Biochemist: The target is a DUF3828 domain-containing protein from Flavobacterium, possibly just one domain of it, and the binder is a 123-residue nanobody.

Target sequence: MKNSIILLLMISLFSCQSKKDTDTTENNTAEASKTTVDYKVAIQFISDYAHFLDHSTDPKTTLSWIQHNQLLTSGFKENYTRIIEEAWKTDPELGLGFDPVFDGQDYPDNNYTITAIDSLSGFVTVSSDSWKEFVVVMRVTQNGKQSLVDGSGIINIPENKRAQR

Starting nanobody: QVQLQESGGGLVQAGGSLRVSCAASGRTSLIRIVAWFRQAPGKEREFLAAMFLDGRTEYGDSVRGRFTISRDYAKNSVDLQLDGLRPEDTAVYYCAAKVNFRSSSRPEKYHYWGQGTQVTVSS

A model of the two together, with the target as the first chain:
Amino acid sequence: MKNSIILLLMISLFSCQSKKDTDTTENNTAEASKTTVDYKVAIQFISDYAHFLDHSTDPKTTLSWIQHNQLLTSGFKENYTRIIEEAWKTDPELGLGFDPVFDGQDYPDNNYTITAIDSLSGFVTVSSDSWKEFVVVMRVTQNGKQSLVDGSGIINIPENKRAQR
Amino acid sequence: QVQLQESGGGLVQAGGSLRVSCAASGRTSLIRIVAWFRQAPGKEREFLAAMFLDGRTEYGDSVRGRFTISRDYAKNSVDLQLDGLRPEDTAVYYCAAKVNFRSSSRPEKYHYWGQGTQVTVSS
Repeated sequence: MKNSIILLLMISLFSCQSKKDTDTTENNTAEASKTTVDYKVAIQFISDYAHFLDHSTDPKTTLSWIQHNQLLTSGFKENYTRIIEEAWKTDPELGLGFDPVFDGQDYPDNNYTITAIDSLSGFVTVSSDSWKEFVVVMRVTQNGKQSLVDGSGIINIPENKRAQR
Repeated sequence: QVQLQESGGGLVQAGGSLRVSCAASGRTSLIRIVAWFRQAPGKEREFLAAMFLDGRTEYGDSVRGRFTISRDYAKNSVDLQLDGLRPEDTAVYYCAAKVNFRSSSRPEKYHYWGQGTQVTVSS
């Protein structure tokens, strides 16, 4: 039978691509866990960063701390480094006049929380219970088996995605 | 690295005014926040006001509306205008500085301190 409708039904049965996706999910628990992004890495990084800043007496040491941080992508480190080095060249006395990770001249003491996740893009909105109006946009990506922070504040965050100031 | 020096303290009658000034020297490019504190005899240091790098200000509840923090660009100082002074405002007034952007009213978060200037308010 040469009916186009029958061929469309065979194409619908060929939508076993959905079955394939189901089989992949059911048969690959480890692969499902590998596709699950752990967004809590954003909170761990921003908390570690705030703690470091509180105990640092020289803001120039922050670059080395960032470059050695294990929660960050290489892209994060490269963009941070470029921005900071360009700022010190432009204003050797002051450098950058705000914190680029927080995108601001103030940040919460503690109690960072995620208030929104865009799982398709990896953008994460981070707030704080101790400062209700504080918002910073971060980005998390999956790098193999590890979730990493790829952006925060002005670092690797497109201008139109950043928190309003 | 950073040295802070207060000036402008003295004796004043109740209802009067004083201006205290904080001059910074040394590696002043490290400074992100300058704050004023005071300490009366037998009391803990009290947060009064802070000046942020972008010009934003914060005030302690006990002095809001009476004290004004400002930057004097001609003197390169951070000043605290003390208005409506009362005998309970008698204290040593301290300037302090932080090298990070985080706001705090806690004295232990400030890295650099001046030696203080005495303000005495008589009845």

What does the site look like?

Structural biologist: It is mostly loops, with some helix, and rich in acidic residues. It centres on target residues Leu53 to Pro59 and Glu93 to Asp109. All three binder CDR loops reach it, CDR3 most extensively. Numbering runs sequentially along each chain, without an antibody scheme. Every structure and outcome here is a computational prediction, not a measurement.

Biochemist: The first round combines F101Y, R102S and R106D in CDR3. Would that count as affinity maturation?

Structural biologist: No, predicted affinity erodes, so the start remains the working design. There, binder Phe101 rests against target Gly97, Phe98, Asp99 and Gln105. Binder Arg102 forms salt bridges with target Asp54 and Asp109, and binder Arg106 also pairs with that Asp109. The variant cannot be placed reliably, and no single swap can be blamed.

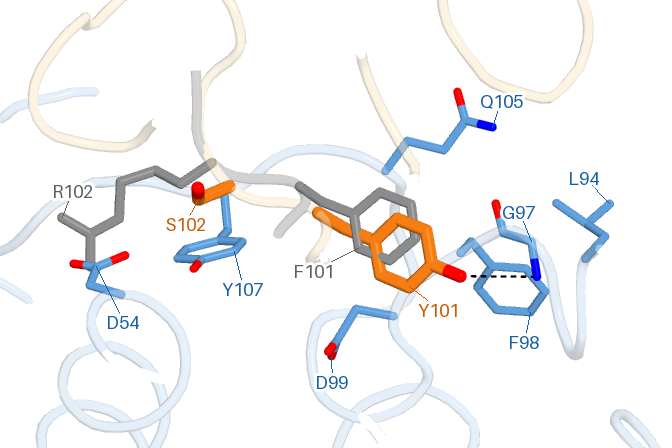
F101Y and R102S near target Asp54, Phe98 and Tyr107, with old side chains gray, new ones orange and target residues blue. Only one of the repeated predictions is pictured each time, with dashes for its possible hydrogen bonds; the description keeps to bonds found in a majority of the models.

Biochemist: Are V99A, R102S and S105T, together in CDR3, favourable or unfavourable for binding?

Structural biologist: Strongly favourable in the prediction, and all three enter the working design. Binder Ala99 touches target Thr57 as valine did, while binder position 105 has no lasting contact before or after. Binder Ser102 gives up arginine's salt bridges and hydrogen bonds but stays against target Tyr107. Binder Phe101 and Ser103 gain backbone-to-backbone hydrogen bonds with that tyrosine, and Ser103 loses its bond to target Asp106. Binder Arg27 also no longer sits near the like-charged target Lys60. Smaller side chains may let CDR3 settle closer, though the credit belongs to the set.

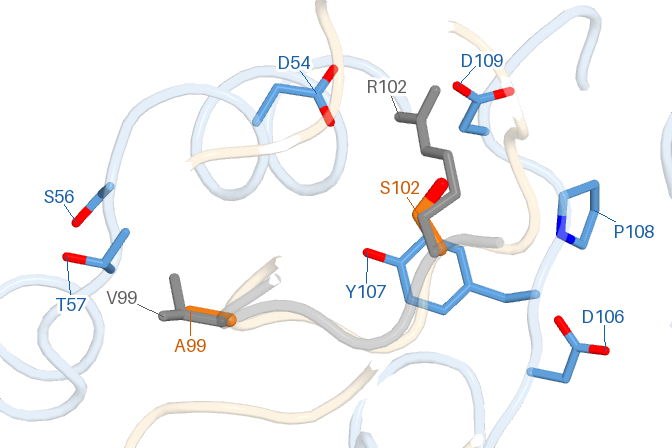
R102S and V99A with target Asp54, Thr57, Tyr107 and Asp109.

Biochemist: Sort S29A, in CDR1: stronger binder, weaker binder or no change?

Structural biologist: A much weaker binder, as modelled. Binder Ser29 lies against target Glu93 and hydrogen-bonds to its backbone. With alanine, no dependable binding arrangement emerges, which suggests the hydroxyl helps anchor CDR1.

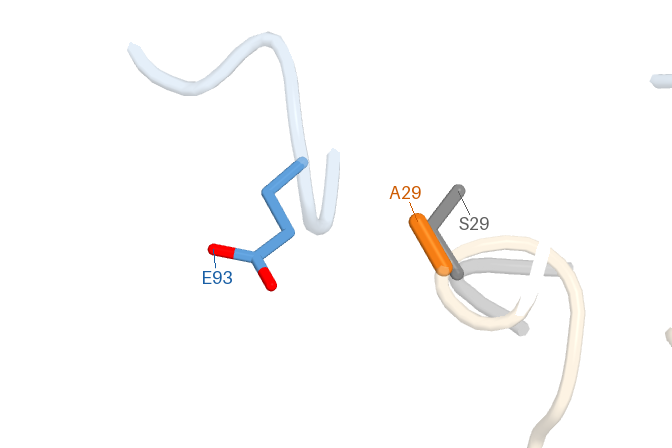
S29A beside target Glu93.

Biochemist: Does H111R, in CDR3, lose or gain affinity against the working design?

Structural biologist: It is predicted to lose a great deal. Binder His111 hydrogen-bonds to the backbone of target Leu53 and Asp54 and leans on target Thr57. Arginine leaves the complex uncertain. Its charge might seem suited to an acidic site, but it is probably too long to reproduce those bonds.

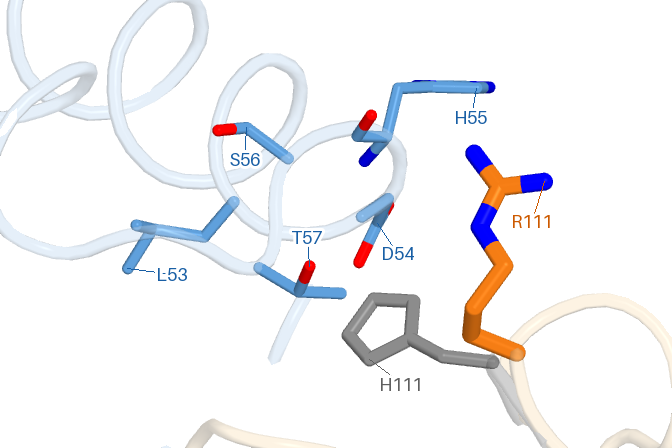
H111R laid onto the earlier design's pose, with target Leu53, Asp54 and Thr57.

Biochemist: Should I prioritize S104G when choosing binders to make?

Structural biologist: No, expected binding falls sharply. Ser104 in the binder's CDR3 hydrogen-bonds to target Asp109, and the glycine variant has no clear placement. Losing the hydroxyl and loosening the loop could both contribute.

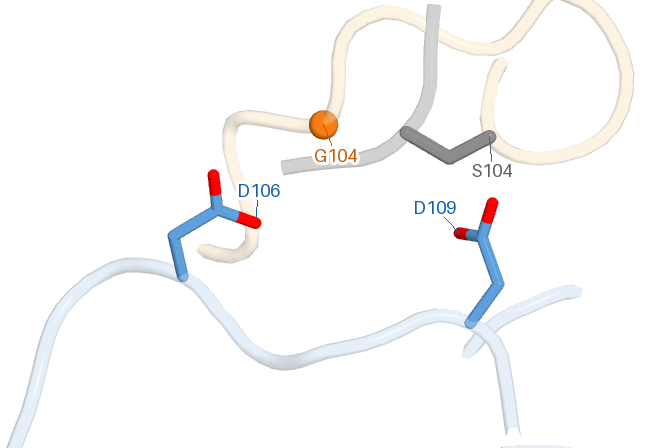
S104G with target Asp106 and Asp109.

Biochemist: Would S103T, next door, mature affinity?

Structural biologist: No, computed affinity erodes badly. Binder Ser103 pairs backbone to backbone with target Tyr107, and its side chain also bonds to that backbone. Threonine keeps a hydroxyl, yet gives no trustworthy complex. Its branch so near the main chain may disturb the pairing.

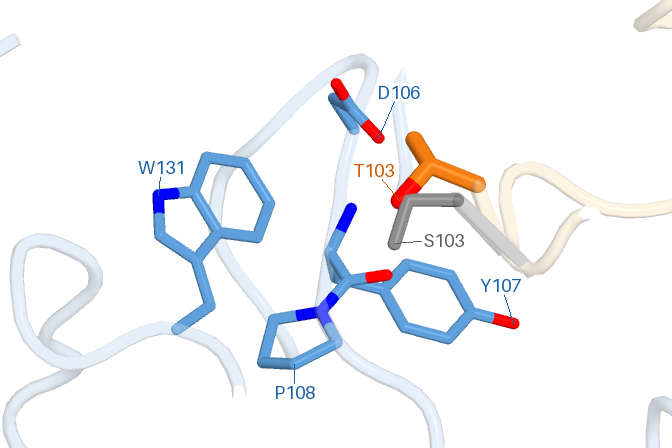
S103T laid onto the earlier design's pose, with target Tyr107, Pro108 and Trp131.

Biochemist: Is H111K favourable or unfavourable?

Structural biologist: Highly unfavourable for predicted binding. The contacts of binder His111 with target Leu53, Asp54 and Thr57 give way to an unresolved interface. Since arginine fares similarly, I infer that a long, positive side chain cannot replace the compact ring's hydrogen-bonding geometry.

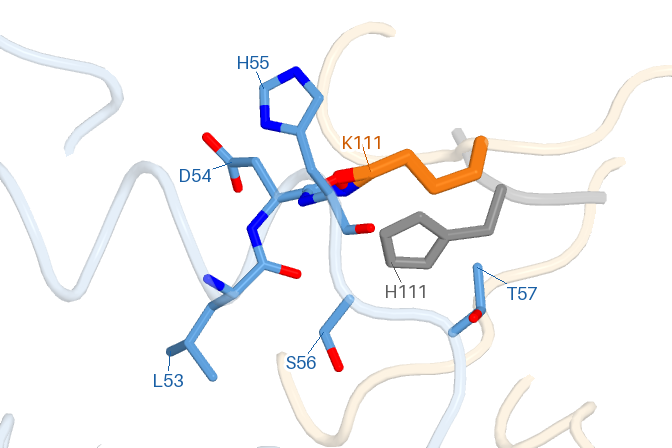
H111K beside target Leu53 through Thr57.

Biochemist: Which bin takes S29R, S103K and Y112S together: stronger, weaker or unchanged?

Structural biologist: Far weaker, by prediction, with no settled docking. The swaps put long, charged side chains where binder Ser29 and Ser103 meet the target backbone at Glu93 and Tyr107. They also remove the ring of binder Tyr112, a CDR3 residue that touches and hydrogen-bonds to target Thr57. Any of them could be responsible.

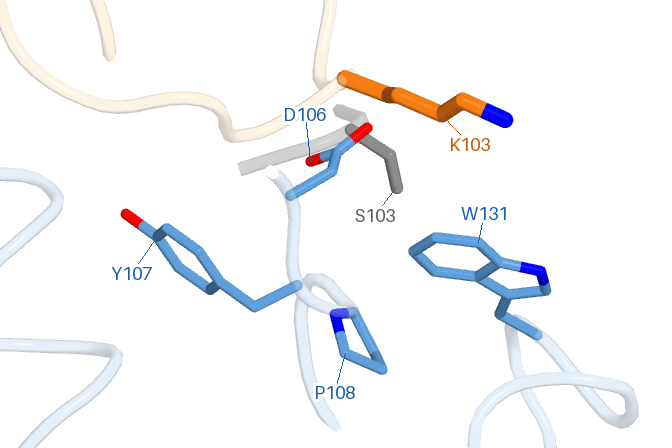
S103K with target Asp106, Tyr107, Pro108 and Trp131.

Biochemist: Does N100G gain affinity or lose it?

Structural biologist: It loses heavily in the model. Asn100 in the binder's CDR3 sits against target Leu53, in a helix, and hydrogen-bonds to its backbone. The variant's placement is doubtful, plausibly because glycine offers no side chain for either job.

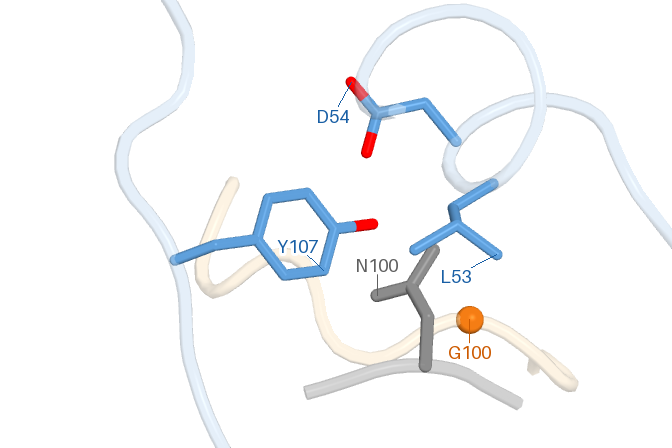
N100G with target Leu53, Asp54 and Tyr107.

Biochemist: Does the combination of S29F, L53N and F101M deserve priority?

Structural biologist: No, predicted binding drops steeply, and no convincing complex forms. Binder Ser29 loses the hydroxyl facing target Glu93. The binder's own Leu53, in CDR2, turns polar where it met target Leu94 and Gly97. Binder Phe101 loses its ring beside target Gly97 to Asp99. Each looks costly, but this round cannot separate them.

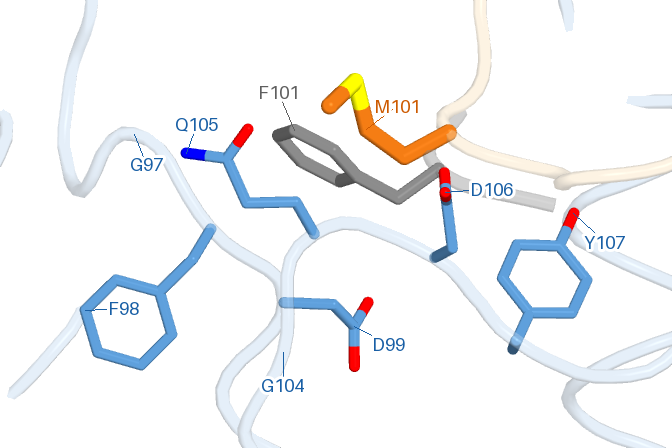
F101M with target Gly97, Phe98, Asp99, Gln105 and Tyr107.

Biochemist: Would F101L alone be an affinity-maturing swap?

Structural biologist: No, modelled affinity erodes severely. Binder Phe101 spans target Gly97, Phe98, Asp99, Gln105 and Tyr107, whereas the leucine variant finds no definite fit. Hydrophobicity alone seems insufficient, and a flat ring probably covers this loop surface better.

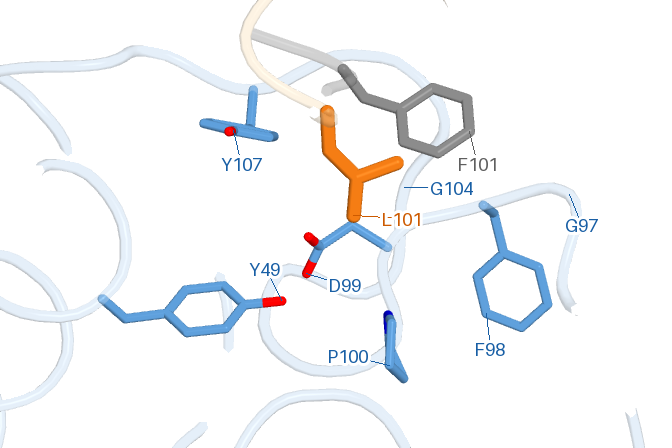
F101L laid onto the earlier design's pose, with target Gly97, Phe98, Asp99 and Tyr107.

Biochemist: State whether S102G is favourable or unfavourable.

Structural biologist: Very unfavourable, as computed. Binder Ser102 rests on target Tyr107, while glycine instead makes a backbone hydrogen bond with target Gln105. Binder Phe52 and Lys109 gain contacts with target Gln105 and Asp109, respectively, but binder Arg56 loses its salt bridge and packing with target Asp106. Binder Phe101 still bonds to target Tyr107, though no longer backbone to backbone. The new contacts apparently do not repay those losses.

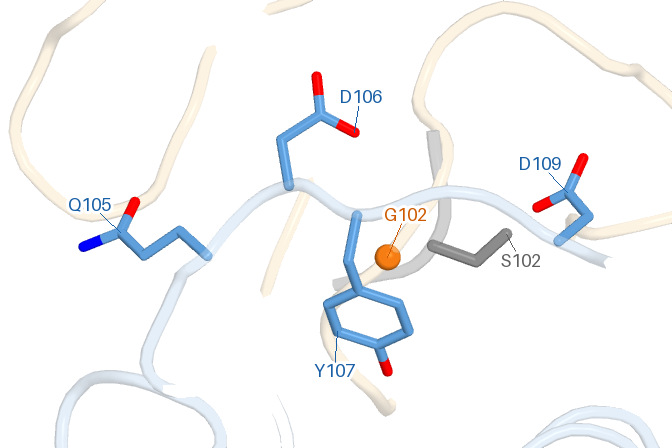
S102G with target Gln105, Asp106, Tyr107 and Asp109.

Biochemist: How would you sort S29F, L30V and F101W together: stronger, weaker or no change?

Structural biologist: Much weaker is the prediction. In the working design, binder Ser29 bonds to target Glu93, binder Leu30 touches target Pro59, and binder Phe101 fits against the target loop around Phe98. The variant cannot be positioned with confidence. Crowding by the larger rings or valine's shorter reach might explain it, but no swap is isolated.

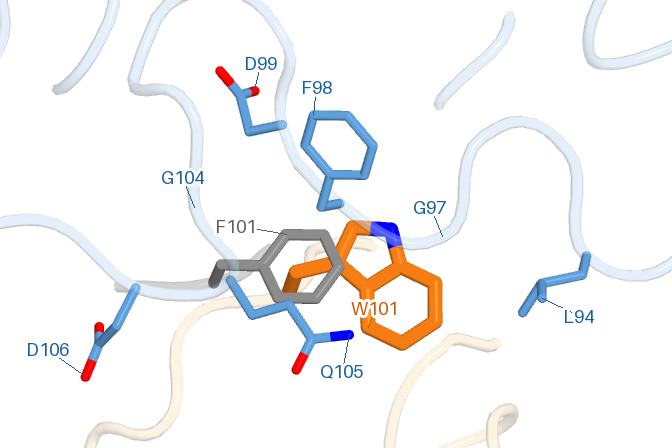
F101W with target Leu94, Gly97, Phe98, Asp99 and Gln105.

Biochemist: Is affinity lost or gained with A99T?

Structural biologist: Predicted affinity is lost by a wide margin. Binder Ala99 sits against target Thr57, and threonine leaves the binding mode unclear. Threonine branches like the original valine, so this CDR3 position may have room only for something small.

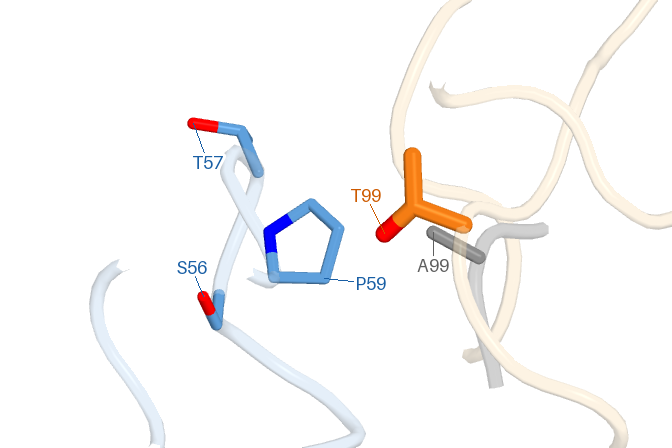
A99T with target Ser56, Thr57 and Pro59.

Biochemist: Should S103N be a priority?

Structural biologist: Yes, predicted binding rises, and it joins the working design. Binder Asn103 keeps the backbone pairing with target Tyr107 and trades serine's side-chain hydrogen bond for packing against that residue. So the hydroxyl looks dispensable. Asparagine branches farther from the main chain than threonine, which may let it add contact without crowding.

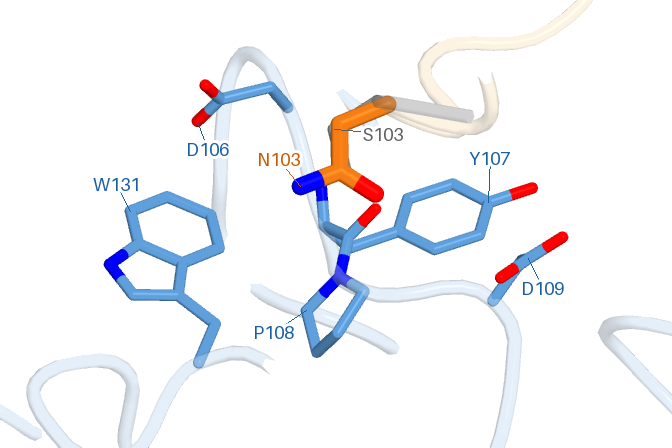
S103N with target Tyr107, Pro108, Asp109 and Trp131.

Biochemist: Would F52E, in CDR2, mature affinity?

Structural biologist: No, it is expected to erode affinity greatly. Binder Phe52 lies against target Asp106, and the glutamate variant has no reliable orientation. It probably both sacrifices the ring's packing and brings negative charges together.

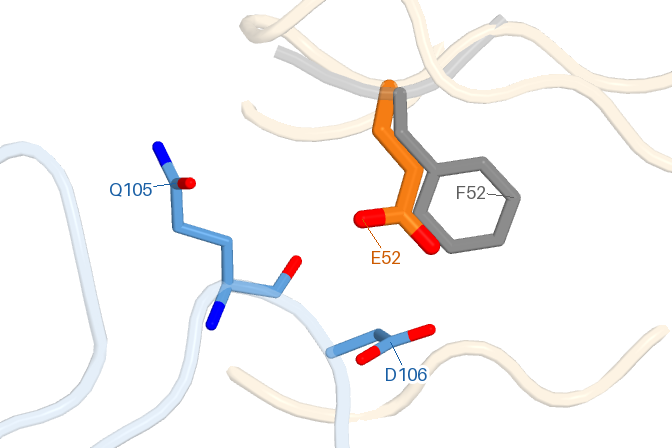
F52E laid onto the earlier design's pose, with target Gln105 and Asp106.

Biochemist: Is N100T favourable for binding, or unfavourable?

Structural biologist: Markedly unfavourable in the prediction, with the interface left undefined. Threonine is polar but may be too short to reach the backbone of target Leu53 as binder Asn100 does. Together with the glycine result, that points to a need for asparagine's amide and reach.

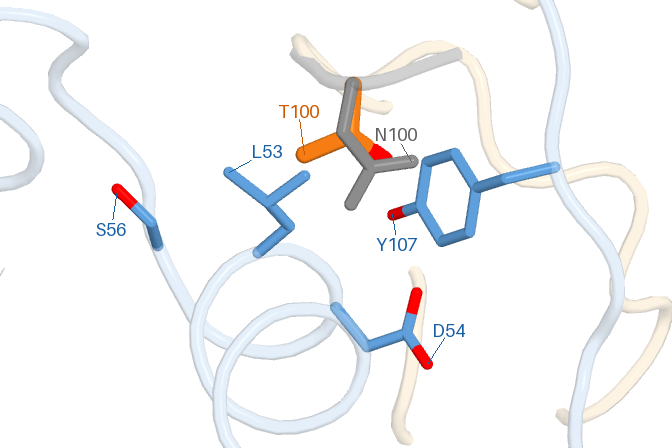
N100T with target Leu53, Asp54, Ser56 and Tyr107.

Biochemist: Where does E58R, in CDR2, belong: stronger binder, weaker binder or no change?

Structural biologist: A stronger binder, as predicted, and the swap is kept. Neither residue at binder position 58 makes a steady target contact, so direct contacts do not explain it. Nearby, binder Arg56 gains a hydrogen bond to the backbone of target Gln105. Binder Glu58 lay near target Asp106 in the starting design, so reversing its charge may suit the acidic surroundings.

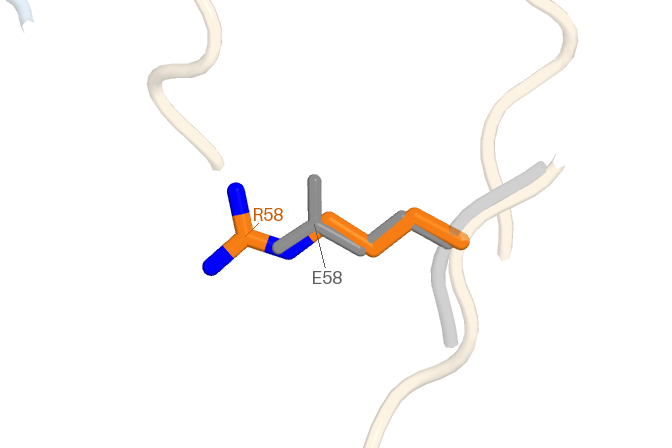
E58R, with no target residue close enough to be drawn.

Biochemist: Which design is best overall?

Structural biologist: The one carrying E58R, V99A, R102S, S103N and S105T. It is predicted to bind far better than the start, with a confidently modelled interface.

Final sequence: QVQLQESGGGLVQAGGSLRVSCAASGRTSLIRIVAWFRQAPGKEREFLAAMFLDGRTRYGDSVRGRFTISRDYAKNSVDLQLDGLRPEDTAVYYCAAKANFSNSTRPEKYHYWGQGTQVTVSS

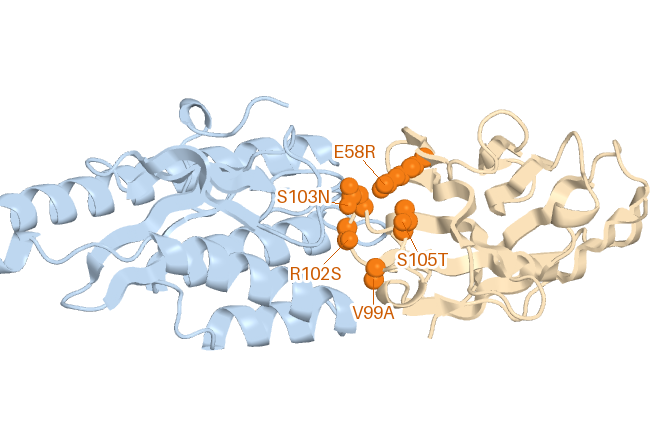
The whole final complex, with the target pale blue, the binder pale orange and side chains that differ from the start as orange spheres.

Biochemist: What does this target want from a binder?

Structural biologist: The predictions favour a closely fitted CDR3. Binder Phe101 supplies a flat ring, and it and Asn103 pair with the backbone of target Tyr107, with a small serine between them. Binder Asn100 and His111 supply an amide and a compact polar ring for the backbone around target Leu53, while the binder's small Ala99 and aromatic Tyr112 meet target Thr57. Hydroxyls are favoured at binder Ser29 and Ser104, facing target Glu93 and Asp109, and binder Leu30, Phe52 and Leu53 add nonpolar packing.

Positive charge suits particular places. Binder Arg56, Arg106 and Lys109 pair with target Asp106, Asp109 and Asp54, respectively, and arginine is preferred to glutamate at binder position 58. Yet the best design does without the salt bridges of binder Arg102. On the binder, the predictions argue against arginine or lysine at 111, glutamate at 52, alanine at 29, leucine at 101, glycine at 100, 102 or 104, and threonine at 99, 100 or 103.